# Mutating a minibinder against a Neisseria c-type cytochrome

Target, a c-type cytochrome from Neisseria or one domain of it: MPLTAEEEAKVKAGPSKASNKEDQIKLGKAVYNANCMACHGAEGKGVEGAFPPLANSDYLKADPKRGIHAILKGLSGKITVNGKEYNSVMPAVALNDEDTANVLTYILNSFNNGGGQIHAADVAKERGK

Starting design, a 64-residue minibinder: SIVRFMRILLDLLEDADDPEDRRAIARQFRRYARAFRRRVREHGDDDGLDEYRELVEAFERAIQ

This is the structural model for those sequences.
Amino acid sequence: MPLTAEEEAKVKAGPSKASNKEDQIKLGKAVYNANCMACHGAEGKGVEGAFPPLANSDYLKADPKRGIHAILKGLSGKITVNGKEYNSVMPAVALNDEDTANVLTYILNSFNNGGGQIHAADVAKERGK
Amino acid sequence: SIVRFMRILLDLLEDADDPEDRRAIARQFRRYARAFRRRVREHGDDDGLDEYRELVEAFERAIQ
């Protein structure tokens, strides 16, 4: 049975924009696995002395825009995460605004970080700075 | 230093059995290797170059 024109438009348009937090978490997990997990681990625990934890991260909880900046521009130099110092190098990760927002929303909701939502517009604003 | 992180990633790669995990680790190793080459190109800082070359050779053997 062929699709109606309305049904075809819905398929062509796809699901609603990933402004829904649940959808962002699902999409963000895929982005995380491809781009972040090798260094930060499946549970976001990082590697002691090398890659800071993303799980229960006081650094990210204090200002989630730090996550945006780390992805867009990379991160080098000394930071303190959960009372431990890291003198790390994280190269920028080439992600578009939507994937950046999705992966950060996933991180904020998946590693005991207390929740939150990053929108693609937030990422776009930081990229323009 | 960048080469320290390359060494950590190479160790992770050598311990990984799942092909998808290995590809993800290799992708990160290449990102750090690119960052090292960029530092040399843009700033002339070739500290760690001998170790960089050794790690790249070991990486190439590991992904075969």

The site combines a helical stretch of the target, A34 to C39, with loops around target F51 and V89. From binder helix 1, R4 hydrogen-bonds to the backbone of target G49, and F5 rests against target A50, F51, S88 and V89. From helix 2, R27 and Q28 bond to the backbone of target A34 and N35 respectively, R31 bonds to target N35, and I25 and Q28 together cover target A38 and C39. Y32 lies against target V89 and P91 and bonds to the backbone of the former.

Nothing here has been tested at the bench: structures and effects on binding are all model predictions. Each variant is built on and compared with the working design, the best so far. Residues belong to the binder unless marked as the target's.

## Variant 1: F5L, R31Y, Y32L

With F5L, R31Y and Y32L, the design is predicted to bind worse. The model cannot place it reliably, so its contacts are unknown. Leucine removes the rings that meet the target loops and cannot make the Y32 hydrogen bond, but no single mutation can be blamed.

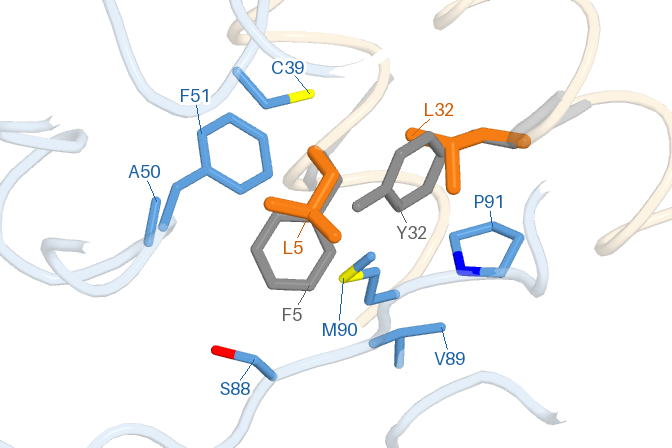
F5L and Y32L overlaid on the earlier pose near target F51, V89 and P91, with old side chains gray, new ones orange and target residues blue. The close-ups each come from a single predicted structure, whose polar contacts are dashed; the description keeps to bonds found in a majority of the models.

## Variant 2: F5P, Y32F, D46P

The predicted effect of F5P, Y32F and D46P is negative, and no dependable binding mode emerges. Phenylalanine keeps the ring at position 32 but lacks the hydroxyl that presumably bonds to the backbone of target V89. The prolines may also strain helices 1 and 3.

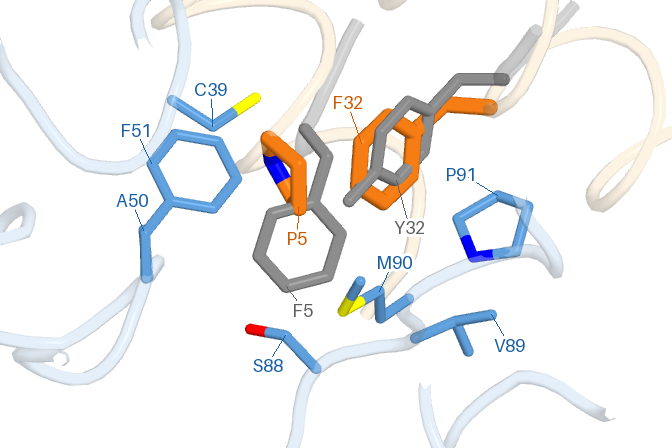
Y32F and F5P beside target A50, F51, V89 and P91.

## Variant 3: R4Y, F5L, L9F

R4Y, F5L and L9F together decrease predicted affinity and leave the binder's placement uncertain. Helix 1 gives up the arginine that bonds to the backbone of target G49. It also gains bulk at position 9, where leucine only grazes target C39 and F51, and a rigid ring may fit poorly.

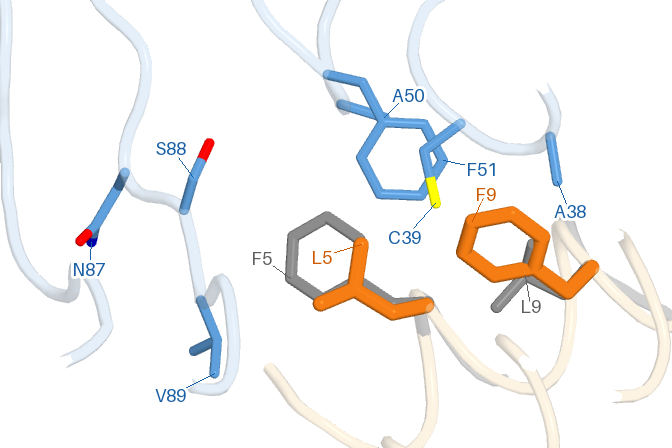
F5L and L9F overlaid on the earlier pose near target A38, C39 and F51.

## Variant 4: F5P, A24S, D46S

F5P, A24S and D46S leave predicted affinity about the same and are not kept. Of the F5 contacts, P5 retains only target F51. However, S24 bonds to the backbone of target N33 and A34, S1 forms a main-chain hydrogen bond with target N87, and I2 and L9 settle against target V89 and A38 respectively. Position 46 stays out of contact. The gains may offset the lost packing, suggesting that a ring at position 5 is dispensable.

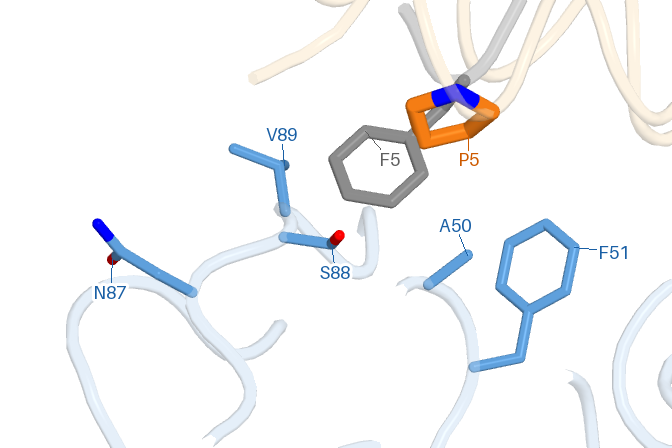
F5P beside target A50, F51, S88 and V89.

## Variant 5: R27K

The predicted effect of R27K is neutral. Arginine bonds to the backbone of target A34, whereas lysine bonds to target N35. One long, positive donor seems to serve about as well as the other, and the working design retains R27.

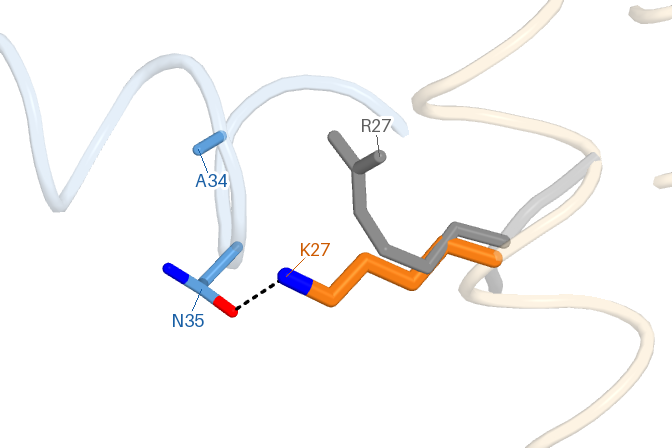
R27K beside target A34 and N35.

## Variant 6: F5L, A24P, R31K

Combining F5L, A24P and R31K lowers predicted affinity, with no trustworthy complex to inspect. A24 lies within helix 2, close to target N33 and A38, so a proline there could distort the binding face. The shorter K31 might also miss the bond to target N35.

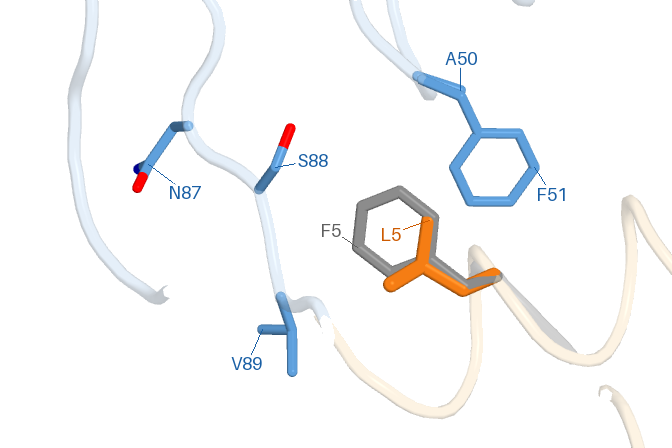
F5L overlaid on the earlier pose near target A50, F51 and V89.

## Variant 7: I2V, R27K, Y32I

The variant carrying I2V, R27K and Y32I is predicted to bind worse. Its contacts are unresolved. Since R27K is neutral alone and I2 only brushes target V89, the likeliest cause is Y32I, which removes both the ring lying on target P91 and the side chain's ability to hydrogen-bond.

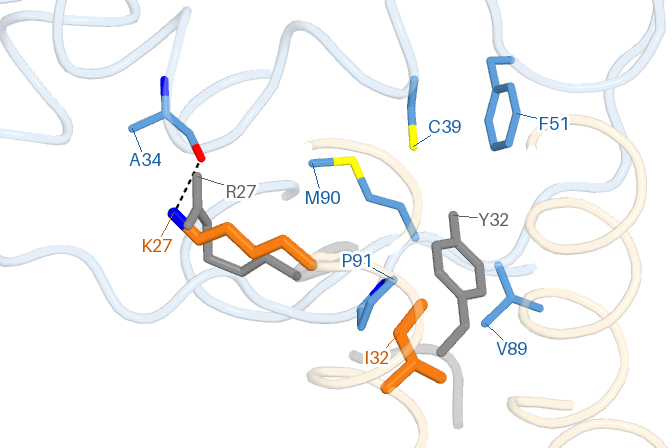
Y32I and R27K beside target A34, V89 and P91.

## Variant 8: F5A, A24L, Y32R

For F5A, A24L and Y32R, the predicted effect is negative, and the binder finds no clear orientation. Alanine offers little surface to target F51, and flexible arginine may be a poor substitute for tyrosine against nonpolar target V89 and P91. The starting sequence remains the working design.

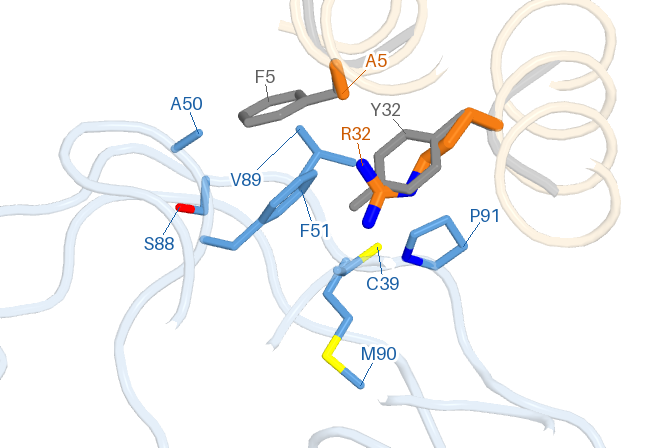
Y32R and F5A overlaid on the earlier pose near target F51, V89 and P91.

## Variant 9: F5Q

F5Q alone increases predicted affinity and enters the working design. Glutamine still lies against target A50 and F51, and adds hydrogen bonds to the backbone of target A50 and V89. Its amide thus bridges the target loops through polar groups that phenylalanine cannot satisfy, which probably explains the gain.

Elsewhere, I2 meets target V89, I8 meets target V47, and R4 bonds to the backbone of target E48. R31 loses its bond to target N35, and Y32 its packing against target V89.

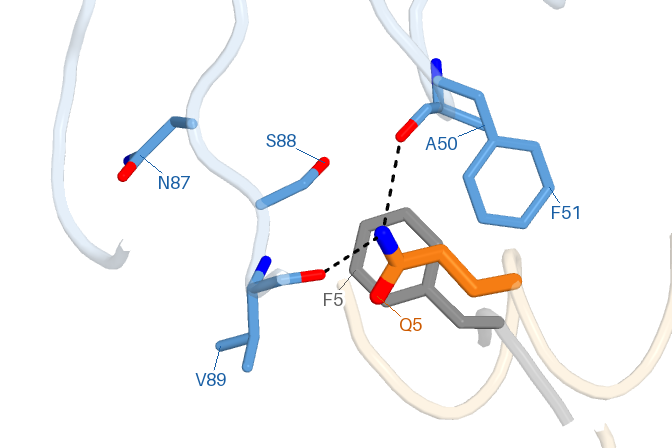
F5Q beside target A50, F51, S88 and V89.

## Variant 10: Q28N, Y32H, A35V

With Q28N, Y32H and A35V added, the design is predicted to bind far better, and all three are carried forward. In the F5Q design, Q28 merely rests on target C39; the shorter asparagine keeps that contact and bonds to the backbone of target N35. H32 stays against target P91 but gives up tyrosine's contact with target F51 and its bond to target V89. V35 covers target V89 and P91, where alanine hardly reached.

L9 also closes on target A38 and C39, and A24 on target A34, while I8 leaves target V47 and R31 loses a bond to the backbone of target P91. Smaller residues at 28 and 32 may let the helices sit more snugly, though the credit cannot be divided.

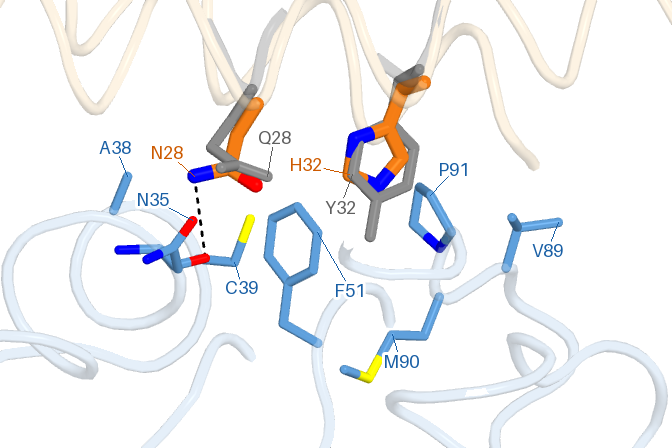
Y32H and Q28N beside target N35, C39, V89 and P91.

## Variant 11: E14R

E14R makes no appreciable difference to predicted affinity and is dropped. Neither residue at this helix 1 position has a lasting contact with the target, which probably explains why reversing the charge is tolerated.

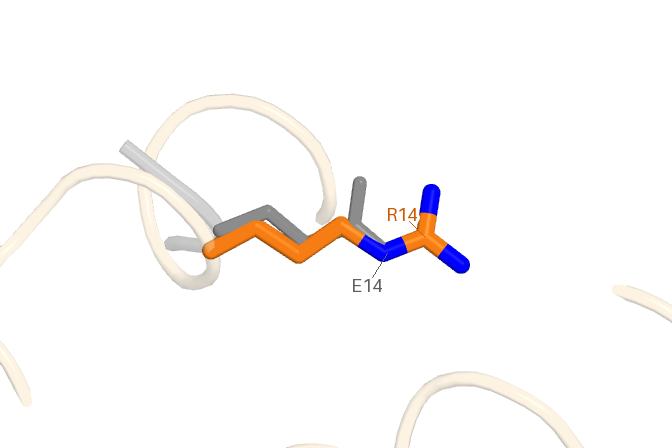
E14R, with no target residue near enough to draw.

## Variant 12: E57R

The E57R variant is predicted to bind about as well as the working design. This helix 3 position is off the interface before and after, so the new positive charge has no evident partner. E57 stays.

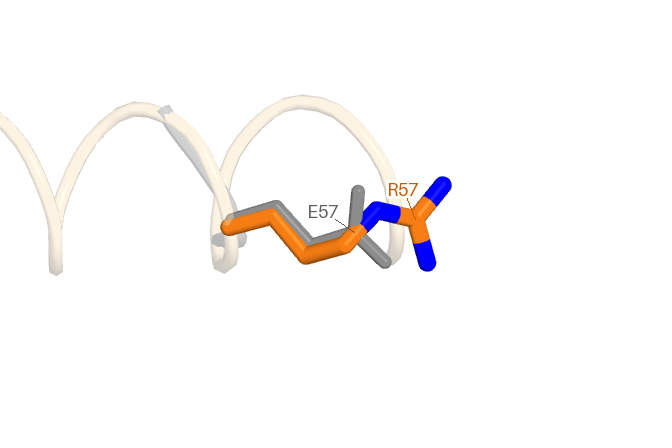
E57R, with no target residue within drawing range.

## Variant 13: Q5P, N28Q, V35L

Q5P, N28Q and V35L sharply decrease predicted affinity, and the model settles on no convincing complex. Proline cannot reproduce the Q5 bonds to target A50 and V89. Longer side chains at 28 and 35 may also spoil the fit of helix 2 against target C39 and P91.

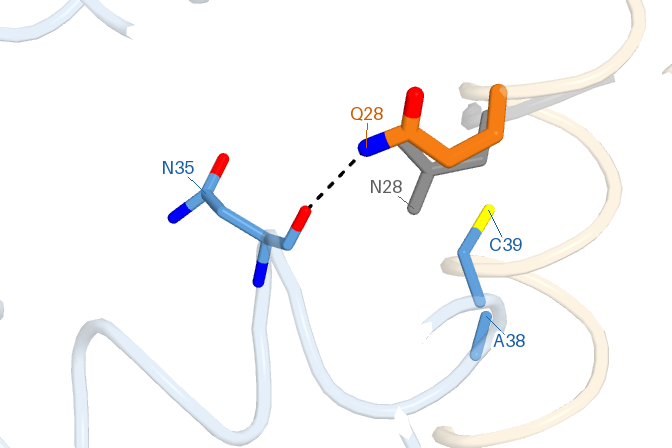
N28Q beside target N35, A38 and C39.

## Variant 14: Q5V, R31N, H32I

The predicted effect of Q5V, R31N and H32I is strongly negative. Only the old contacts are reliable: in the working design, R31 again bonds to target N35 and stretches across target P91 and V93. Asparagine is probably too short to do both. Meanwhile, V5 lacks the bridging amide, and I32 lacks the ring that meets target P91.

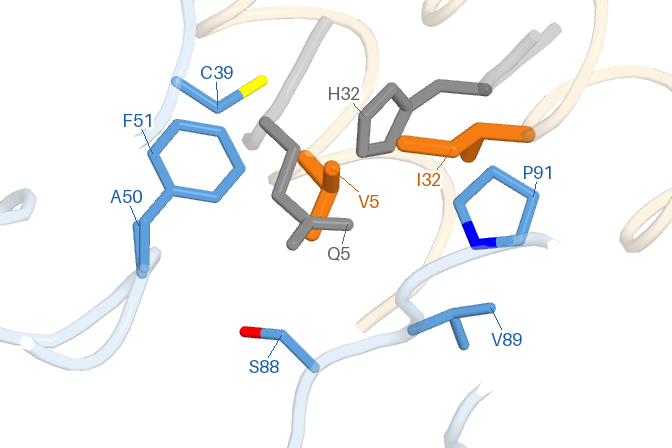
Q5V and H32I beside target A50, F51, V89 and P91.

## Variant 15: L9Y, I25A, R39A

Carrying L9Y, I25A and R39A, the binder is predicted to bind much worse and cannot be positioned with confidence. L9 fits against target A38, C39 and F51, with I25 also on target A38. Tyrosine may overfill this nonpolar patch while alanine leaves a gap. R39 only skims target S76 and V89, so its loss seems a less likely cause.

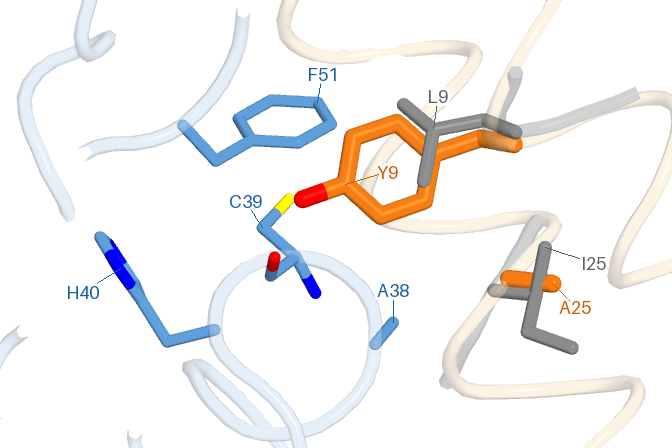
L9Y and I25A overlaid on the earlier pose near target A38, C39 and F51.

## Variant 16: N28F, R31L, H32E

With N28F, R31L and H32E, predicted affinity decreases steeply. The new arrangement is uncertain, but neither F28 nor L31 has a side chain able to keep the hydrogen bonds to target N35. Glutamate also puts a negative charge where histidine rests on nonpolar target P91, which is probably costly.

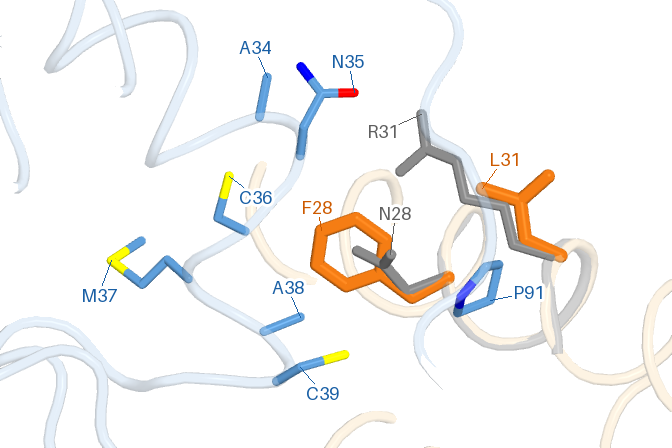
N28F and R31L overlaid on the earlier pose near target N35, C39 and P91.

## Variant 17: Q5M, L9Y, R39W

Q5M, L9Y and R39W have a large negative predicted effect, leaving no well-defined interface. Methionine has roughly glutamine's reach but no amide to offer the backbone of target A50 and V89. L9Y features in a second steep loss, consistent with crowding, although this variant does not isolate it either.

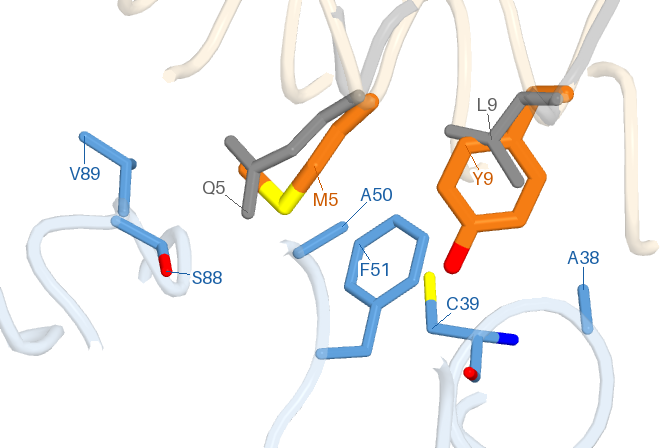
Q5M and L9Y overlaid on the earlier pose near target A38, A50, F51 and V89.

## Variant 18: A24G, H43A, D46R

A24G, H43A and D46R give a variant that is predicted to bind better, and it becomes the working design. A24 sits against target A34, whereas glycine only grazes target A34 and A38. Positions 43 and 46 make no persistent target contact before or after. Q5 regains packing against target A50, and H32 now bonds to the backbone of target V89. A small shift of helix 2 is possible, but the mutated residues' own contacts do not explain the gain.

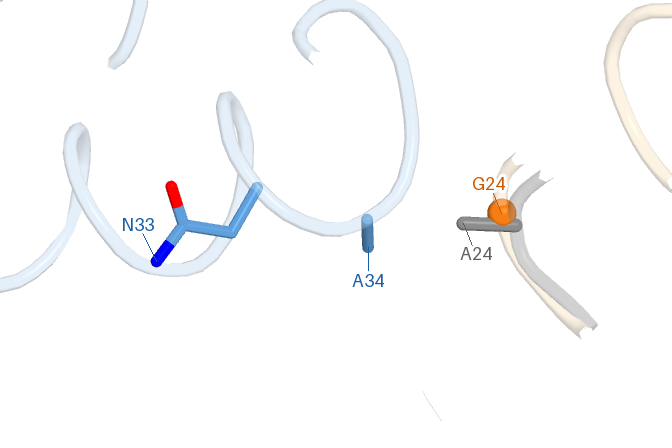
A24G beside target N33 and A34.

## The final design and what the predictions favor

Variant 18 is the best overall. It carries F5Q, A24G, Q28N, Y32H, A35V, H43A and D46R, has a confidently modelled interface, and is predicted to bind far better than the starting design.

Final sequence: SIVRQMRILLDLLEDADDPEDRRGIARNFRRHARVFRRRVREAGDRDGLDEYRELVEAFERAIQ

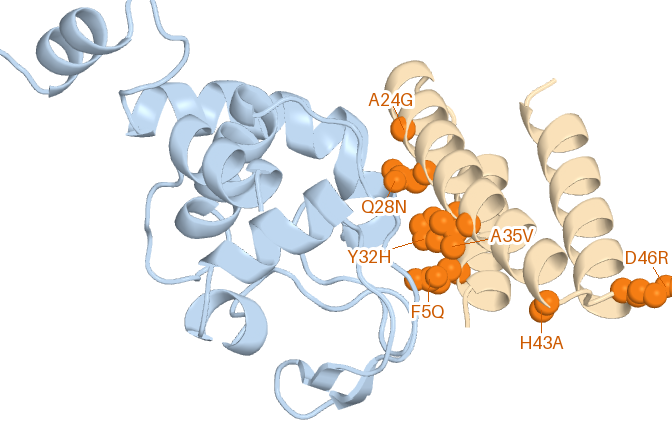
The whole final complex, with the target pale blue, the binder pale orange and side chains that differ from the start as orange spheres.

The predictions favor a binder that hydrogen-bonds to the target's exposed backbone. The clearest case is glutamine at position 5, linking target A50 and V89, the only gain traced to a single mutation. On helix 2, they favor a short amide at 28 for target N35, a compact polar ring at 32 for target V89 and P91, and a small branched residue at 35 for target P91, although these succeed as a set. Arginines at 4, 27 and 31 reach further backbone groups at target E48, G49, A34 and N35, with lysine acceptable at 27.

Around these bonds, the favored design uses aliphatic side chains: I2 on target V89, and I8, L9 and I25 across target A38, C39 and F51. Combinations that put large rings at 9 or 28, or strip hydrogen-bonding side chains from 5, 28, 31 or 32, are predicted to weaken binding and are best avoided. Charge reversals away from the site, at 14 and 57, bring no predicted benefit.